# A nanobody against a Francisella 25-like lysozyme family protein

The starting design was a 112-residue nanobody set against a helix and neighbouring strand of a 25-like lysozyme family protein from Francisella philomiragia. All structures and outcomes described here were predicted by computer, not measured.

Target sequence: MAYDRETGKQINDYIANIKQQITEILQTPKTTRLKNRKYGCELYKLIDKPINEQLKREVVRIVYEAIVEQLSQVKVLQVLVEVEFGKLVIHIEFEVNNQIDNTDVAIGNIYG

Starting nanobody: EVQLVESGGGLVQAGGSLRLSCVASGITDDDYVMAWYRQPPGNERDWVATISSRYTNYADSVKGRFTVSRDNAKNTLYLQMNSLEPEDTATYYCWDLALQIWGQGTLVTVSS

A model of the two together, with the target as the first chain:
């Protein structure tokens, strides 16, 4: 099946912009933007918590809620949390405009 | 170990109602993101609804007819389906976004 090259390019640029927005939301603590104090996420509240399956579930909820609150066009299909060398790697599968894509977001050491 | 068990499916007349349940053993807190999916005969799974502690979201095809809810004391996810139509015929699955697990499914058949 052949893509319409211009339509496909515009959709890919839009999806790349969505991935960038997801990354910025997850890497921005809420209340750090004075003009939009609801922007970002609450992952900073997990600092000093032990890394276990309960923490991973709490991370998934925080990530899901931050994305759907701020990007109403995005359907979040899955969120996976991995811990690598003291940082969280968050894998997000999402759908926008009937296209499914993935992005990874690294969050620094929350035990900092 | 978390397990998901769906129930409540059956045969119902068009225009009727049905309530599905998904019991999630091993989840004991408010840190959930859970979804209902459905798989019509011969088709792929389609997203129906997602619930977290703060947000609910619905596919356009079910808005106003279906309601997702959760009873935290029973660790049970519900899908109330009203005004059922033959195109709602499917096997319904619950899904936990954090755990990559599906239940076994419960079949809903809507007759005209």
């Amino acid at each position: 099946m052949a893509y319409d090259r211009e339509t496909g390019k515009q959709i890919n640029d839009y999806i790349a912009n969505i991935k960038q927005q997801i990354t910025e939301i997850l890497q921005t603590p809420k209340t750090t933007r004075l003009k939009n104090r609801k922007y970002g996420c609450e992952l900073y509240k997990l600092i000093d918590k032990p890394i276990n399956e309960q923490l991973k579930r709490e991370v998934v909820r925080i990530v899901y809620e931050a994305i759907v609150e701020q990007l109403s066009q995005v359907k979040v299909l899955q969120v996976l949390v991995e811990v690598e060398f003291g940082k969280l790697v968050i894998h997000i599968e999402f759908e926008v405009n009937n296209q499914i894509d993935n992005t990874d977001v690294a969050i620094g050491n929350i035990y900092g | 170990e978390v397990q998901l068990v769906e129930s409540g499916g059956g045969l119902v007349q068009a225009g009727g109602s049905l309530r599905l349940s998904c019991v999630a053993s091993g989840i004991t807190d408010d840190d959930y993101v859970m979804a209902w999916y459905r798989q019509p005969p011969g088709n792929e799974r389609d997203w129906v609804a997602t619930i977290s502690s703060r947000y609910t979201n619905y596919a356009d095809s079910v808005k106003g007819r279906f309601t997702v809810s959760r009873d935290n004391a029973k660790n049970t996810l519900y899908l109330q389906m009203n005004s059922l139509e033959p195109e709602d015929t499917a096997t319904y699955y619950c899904w936990d976004l954090a755990l990559q697990i599906w239940g076994q499914g419960t079949l809903v058949t809507v007759s005209s």

Numbering is sequential along each chain, with no antibody scheme. In CDR1, binder Asp31 formed a salt bridge with target Arg61, while Val33 lay against target Val60, Arg61 and Tyr64. CDR2 covered target Tyr64, Glu65, Val68 and Glu69. CDR3 reached the strand around target Leu77 and Gln78, and its Asp96 paired with target Arg57.

Each variant was built on, and compared with, the best design so far, called the template. All mutations were in the binder.

## Variant 1: Asp31Phe

Asp31Phe, in CDR1, ranked about level with the starting design, which remained the template. The aspartate had hydrogen-bonded to target Gln54 and Arg57 and paired with Arg61, but also sat near the like-charged Glu58. Phenylalanine simply rested on Arg61. Relief of that repulsion may have offset the lost polar contacts.

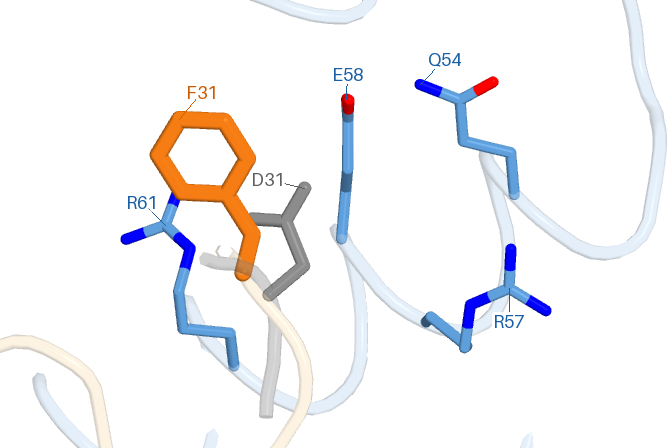
Asp31Phe with target Gln54, Arg57, Glu58 and Arg61, showing the old side chain in gray, the new one in orange and the target in blue. Here and below, any dashes link polar atoms that lie close in one sampled model; the text counts only contacts that most of the models share.

## Variant 2: Asn57Arg

Asn57Arg, in CDR2, ranked better and was carried forward. Asparagine had hydrogen-bonded to target Tyr64, whereas arginine lay against target Val68 and bonded to the backbone of Ser72. Its long aliphatic stem and polar tip probably suited this spot, covering a hydrophobic residue while reaching backbone beyond it.

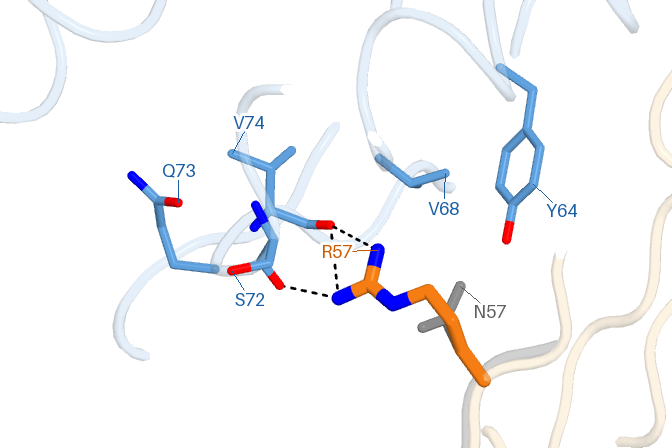
Asn57Arg with target Tyr64, Val68 and Ser72.

## Variant 3: Tyr32Leu, Ser53Pro, Leu97Ser

Together, Tyr32Leu, Ser53Pro and Leu97Ser were expected to help, and all entered the template. In CDR1, Leu32 settled against target Arg57, which tyrosine had only grazed. In CDR2, Pro53 gave up serine's hydrogen bonding to target Glu65 and leaned on Arg61. In CDR3, Ser97 exchanged leucine's packing against target Val60, Tyr64 and Gln78 for a hydrogen bond to the Val79 backbone.

Binder framework residues Tyr37 and Trp47 also engaged target Leu77, suggesting a closer fit along the strand. The gain could not be assigned to any one mutation.

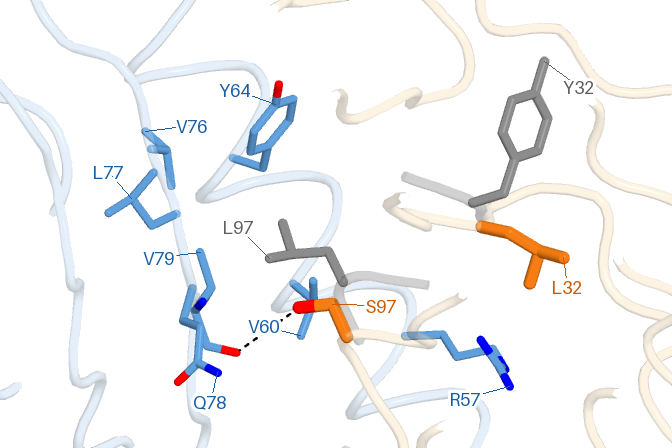
Leu97Ser and Tyr32Leu with target Arg57, Val60, Tyr64 and Val76 to Val79.

## Variant 4: Asp31Asn, Arg57Asn, Ser97Leu

The combination of Asp31Asn, Arg57Asn and Ser97Leu ranked worse and was dropped. Asn31 reduced the salt bridge with target Arg61 to a hydrogen bond. Asn57 left target Val68 for Tyr64, and Leu97 traded the Val79 backbone bond for packing on target Tyr64, Leu77 and Gln78. Undoing Asn57Arg, favorable on its own, plausibly contributed.

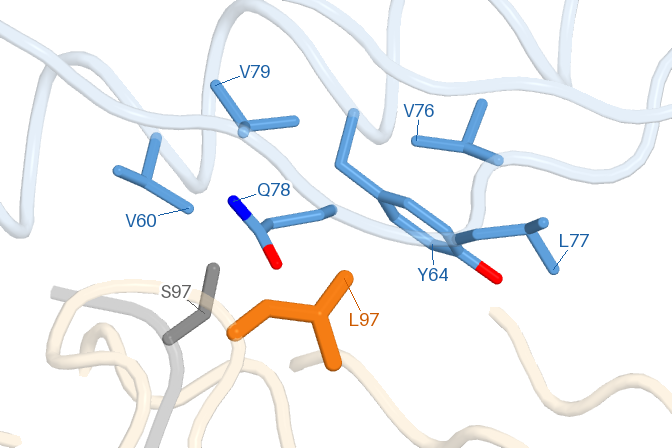
Ser97Leu with target Val60, Tyr64 and Val76 to Val79.

## Variant 5: Pro53Met, Ser97Arg, Leu99Ile

With Pro53Met, Ser97Arg and Leu99Ile, the design ranked far worse, so the template stood. Met53 kept the contact with target Arg61. Arg97 abandoned target Val79, touching Val60 and bonding to the backbone of Val76 and Leu77, while Ile99 kept target Arg57 but lost Glu53.

Binder Trp47 came off target Leu77, and binder Asp60 lost a salt bridge with target Lys75. A bulky residue at 97 may have disturbed the framework's seating, though it was not tested alone.

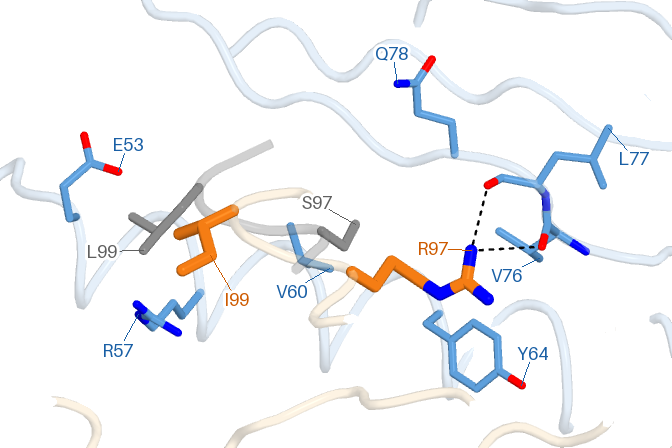
Ser97Arg and Leu99Ile with target Glu53, Arg57, Val60, Val76 and Leu77.

## Variant 6: Asp31Phe, Met34Leu, Leu99Val

Asp31Phe, Met34Leu and Leu99Val ranked better as a set and were adopted. Position 31 lost its salt bridge with target Arg61, and its backbone now bonded to target Arg57. Neither residue at 34 made lasting contact. Val99 kept leucine's contact with target Glu53 but released Arg57.

Binder Thr28 gained hydrogen bonding to target Glu53, and Leu32 reached Glu58, suggesting that CDR1 had reseated. Asp31Phe alone had been neutral in the starting design, so any benefit from it presumably depended on other changes.

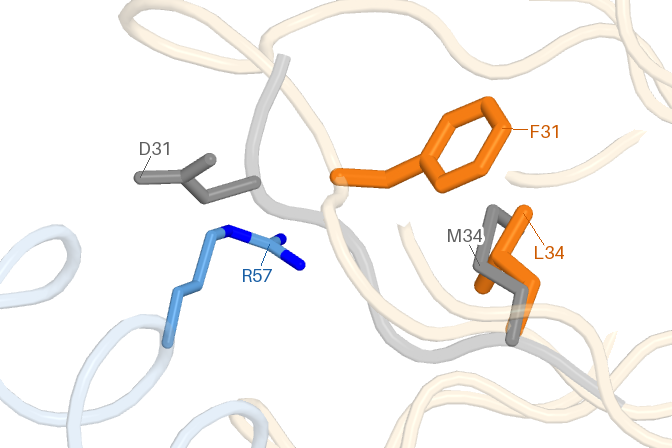
Asp31Phe and Met34Leu with target Arg57, the old binder laid onto the new pose.

## Variant 7: Asp29Thr, Ser52Asp, Asp96Gln

Asp29Thr, Ser52Asp and Asp96Gln were expected to hurt badly and were discarded. No reliable binding geometry emerged, so only the old contacts offered clues. Asp29 had merely brushed target Gln54, but Ser52 had hydrogen-bonded to target Glu65, where aspartate would bring like charges together. Gln96 would also forfeit the salt bridge with target Arg57.

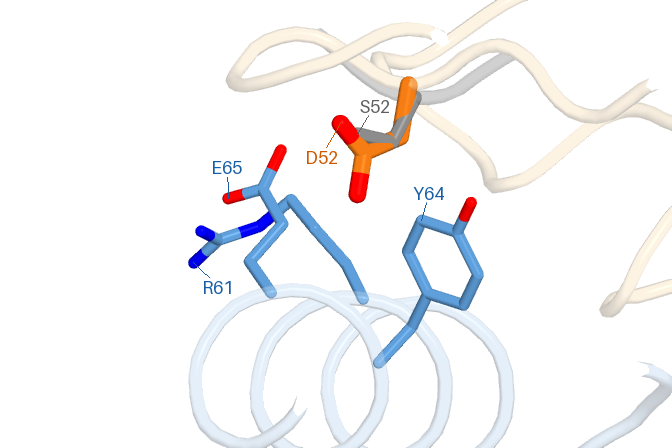
Ser52Asp with target Arg61, Tyr64 and Glu65, the variant laid onto the template's pose.

## Variant 8: Ser97Leu

On its own, Ser97Leu ranked worse, and serine was retained. Leucine packed against target Tyr64, Val76 and Leu77 and still bonded to Val79, backbone to backbone. Yet CDR1 lost the hydrogen bonds from binder Thr28 to target Glu53 and from binder Phe31 to target Arg57. The larger side chain seemed to gain local packing at the expense of the fit elsewhere.

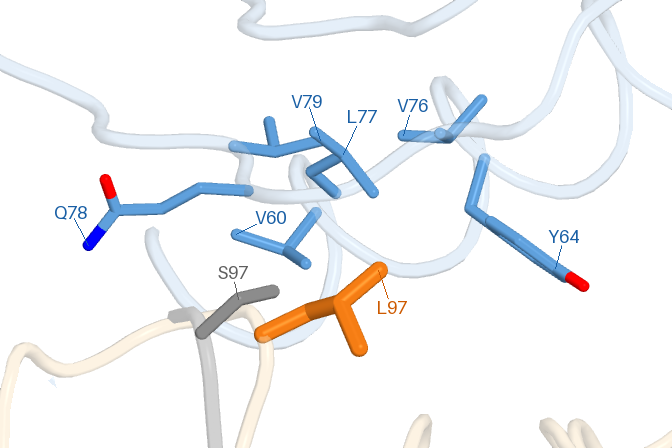
Ser97Leu with target Tyr64 and Val76 to Val79, the old binder laid onto the new pose.

## Variant 9: Val33Ser

Val33Ser ranked far below the template and was rejected. Valine had rested on target Val60 and Arg61, whereas serine only skimmed Leu77. The nanobody shifted, and the CDR1 bonds to target Glu53 and Arg57 broke. A small hydroxyl group was probably a poor substitute for the nonpolar surface that seated CDR1 on the helix.

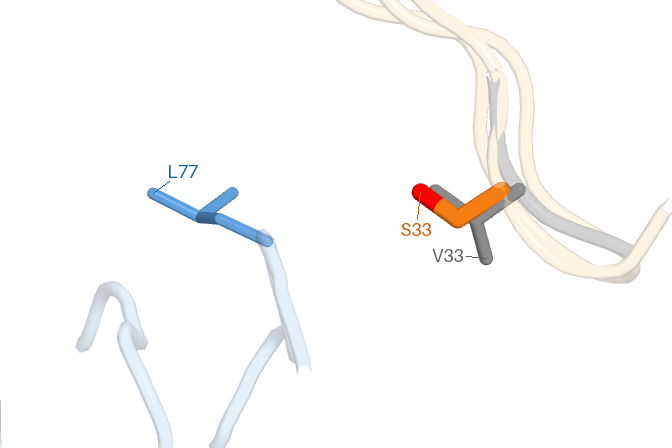
Val33Ser with target Leu77, the old binder laid onto the new pose.

## Variant 10: Phe31Trp, Thr50Phe, Asp96Trp

The aromatic mutations Phe31Trp, Thr50Phe and Asp96Trp ranked far worse and were not kept. The complex could not be modelled with confidence. In the template, Thr50 touched target Tyr64, while the Phe31 backbone and Asp96 held target Arg57. Larger rings may have crowded these sites, and tryptophan could not replace the charge at 96.

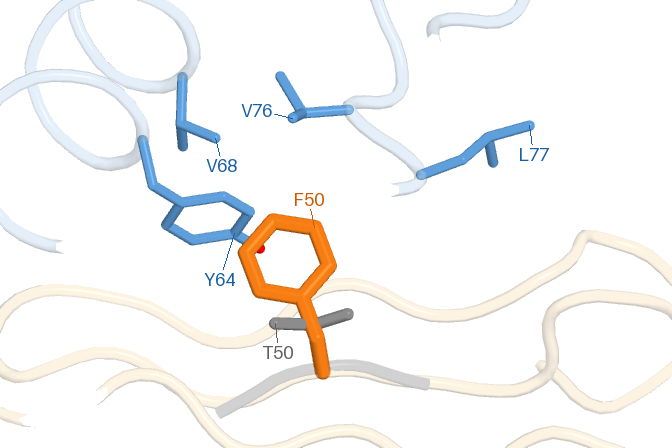
Thr50Phe with target Tyr64, Val68, Val76 and Leu77, the variant laid onto the template's pose.

## Variant 11: Leu32Glu, Thr50Tyr, Tyr55Lys

A large drop in rank followed Leu32Glu, Thr50Tyr and Tyr55Lys, leaving the template unchanged. Glu32 lost leucine's packing on target Arg57, Glu58 and Arg61. Tyr50 spread from target Tyr64 to Glu65, Val68 and Glu69. Lys55 formed salt bridges with those glutamates, but lost tyrosine's contact with Val68 and approached target Lys30. These contacts belonged to a different pose, and apparently did not compensate for the original fit.

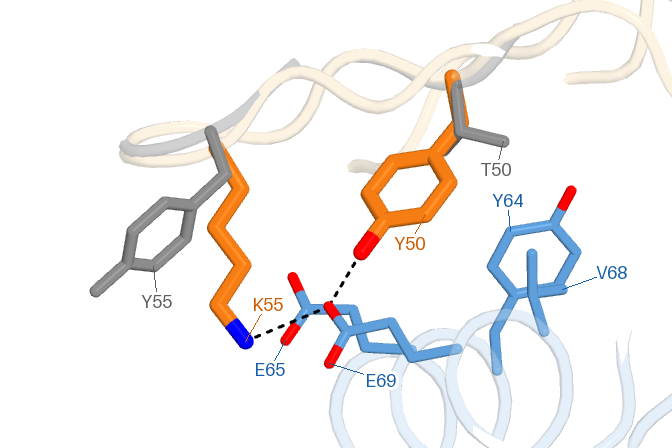
Tyr55Lys and Thr50Tyr with target Tyr64, Glu65, Val68 and Glu69, the old binder laid onto the new pose.

## Variant 12: Gly26Glu, Tyr58Phe, Ser97Thr

Gly26Glu, Tyr58Phe and Ser97Thr were expected to hurt considerably and were set aside. Binder positions 26 and 58 lost only glancing contacts, with target Glu53 and Lys75 respectively. Thr97 touched target Gln78 instead of bonding to Val79, and the CDR1 bonds to Glu53 and Arg57 disappeared. Even an extra methyl at 97 may have been unwelcome, but the contacts did not fully explain so large a loss.

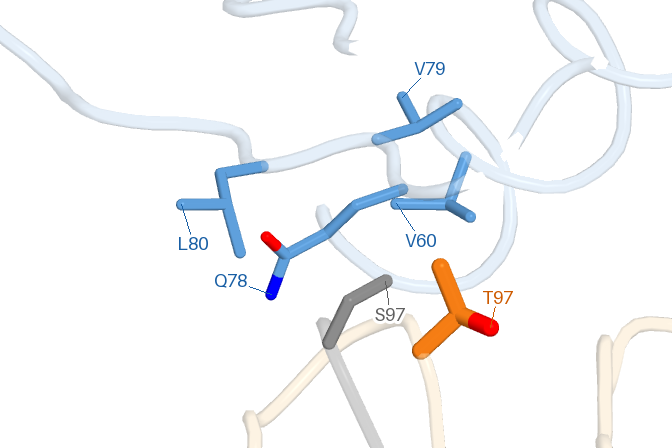
Ser97Thr with target Val60, Gln78, Val79 and Leu80.

## Variant 13: Val99Asp

Val99Asp, in CDR3, ranked worse, so valine stayed. Aspartate gained a salt bridge with target Arg57 but placed a negative charge beside target Glu53, against which valine had packed. Binder Thr28 lost its hold on that glutamate, and Phe31 its bond to Arg57. Repulsion and the disturbance of CDR1 probably outweighed the new ion pair.

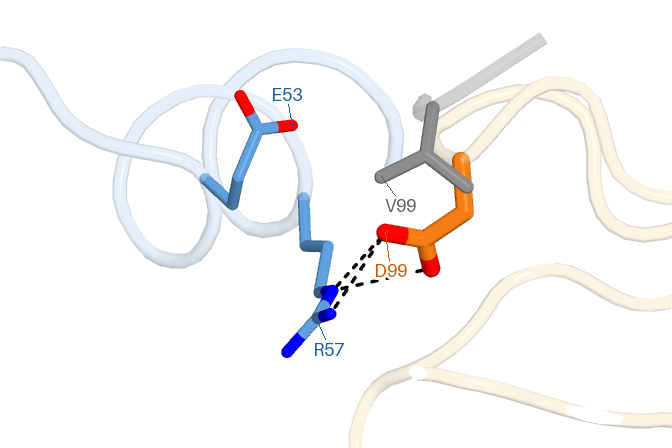
Val99Asp with target Glu53 and Arg57.

## Variant 14: Ile27Lys, Arg57Trp, Asp96Glu

The variant carrying Ile27Lys, Arg57Trp and Asp96Glu ranked far worse and went no further. Lys27 lost isoleucine's faint contact with the helix. Trp57 kept target Val68 and added Tyr64, and Glu96 preserved the salt bridge with target Arg57. These local changes looked mild and left the size of the drop unexplained, although the bonds from binder Thr28 and Phe31 were again lost.

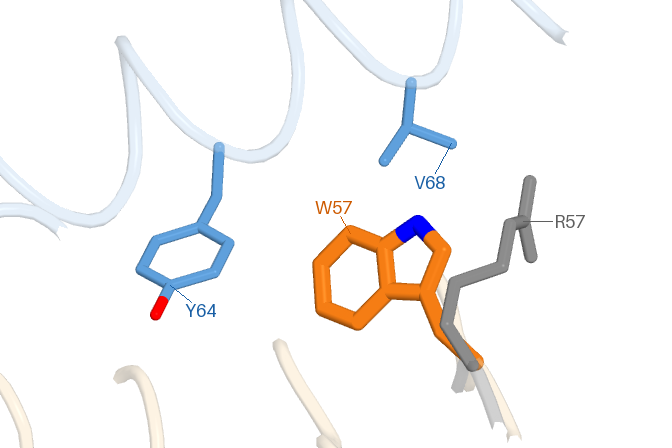
Arg57Trp with target Tyr64 and Val68.

## Variant 15: Ile27Ser, Leu32Trp, Ala98Gln

Ile27Ser, Leu32Trp and Ala98Gln fell far below the template in rank and were discarded. The prediction gave no dependable placement. Ile27 had been peripheral, but Leu32 and Ala98 had both lain against target Arg57, so enlarging them together may have left too little room for the helix.

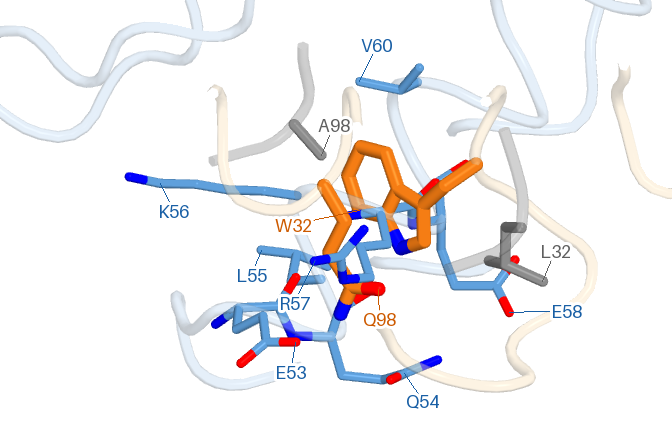
Leu32Trp and Ala98Gln with target Glu53 to Glu58 and Val60, the variant laid onto the template's pose.

## Variant 16: Ile27Arg, Val33Leu, Tyr55Asp

Ile27Arg, Val33Leu and Tyr55Asp were expected to hurt severely, and none was kept. The nanobody moved, and Arg27 found no stable partner. Leu33 left target Val60 and Arg61 for Tyr64 and the strand, while Asp55 left target Glu65, Val68 and Glu69 to pair with Lys75. Repulsion from those glutamates, or extra bulk at 33, could have driven the shift.

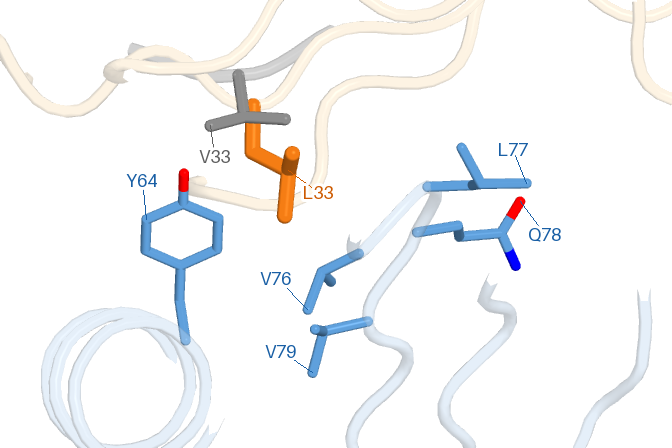
Val33Leu with target Tyr64 and Val76 to Val79, the old binder laid onto the new pose.

## The best design and what the target wants

Variant 6 was the best overall, ranking far better than the start, with a confidently predicted interface. It carried Asp31Phe, Tyr32Leu, Met34Leu, Ser53Pro, Asn57Arg, Leu97Ser and Leu99Val.

Final nanobody: EVQLVESGGGLVQAGGSLRLSCVASGITDDFLVLAWYRQPPGNERDWVATISPRYTRYADSVKGRFTVSRDNAKNTLYLQMNSLEPEDTATYYCWDSAVQIWGQGTLVTVSS

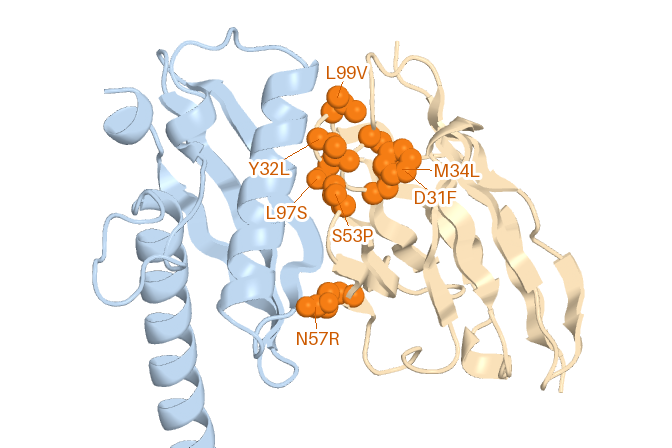
The final complex, with the target pale blue, the binder pale orange and side chains that differ from the start as orange spheres.

The predictions favored a binder that held the helix and strand together. Against target Arg57 to Arg61, they preferred modest nonpolar side chains: binder Leu32, Val33, Pro53 and Ala98, with acidic Asp96 pairing with target Arg57. Target Glu53 was suited by hydrogen bonding from binder Thr28 and packing from uncharged Val99. Farther along, binder Thr50 and Ser52 met target Tyr64 and Glu65, while aromatic Tyr55 and long Arg57 covered target Val68. At the strand, small polar Ser97 bonded to target Val79, supported by framework Tyr37 and Trp47 at target Leu77.

Single mutations gave the clearest support for arginine at binder 57, and argued against serine at 33, leucine at 97 and aspartate at 99. Combined mutations suggested, less firmly, avoiding acids facing target Glu65 and Glu69, large rings at binder 32 and 50, and loss of the charge at 96. Added packing or salt bridges were not favored when the pose shifted or CDR1 lost its bonds to the helix.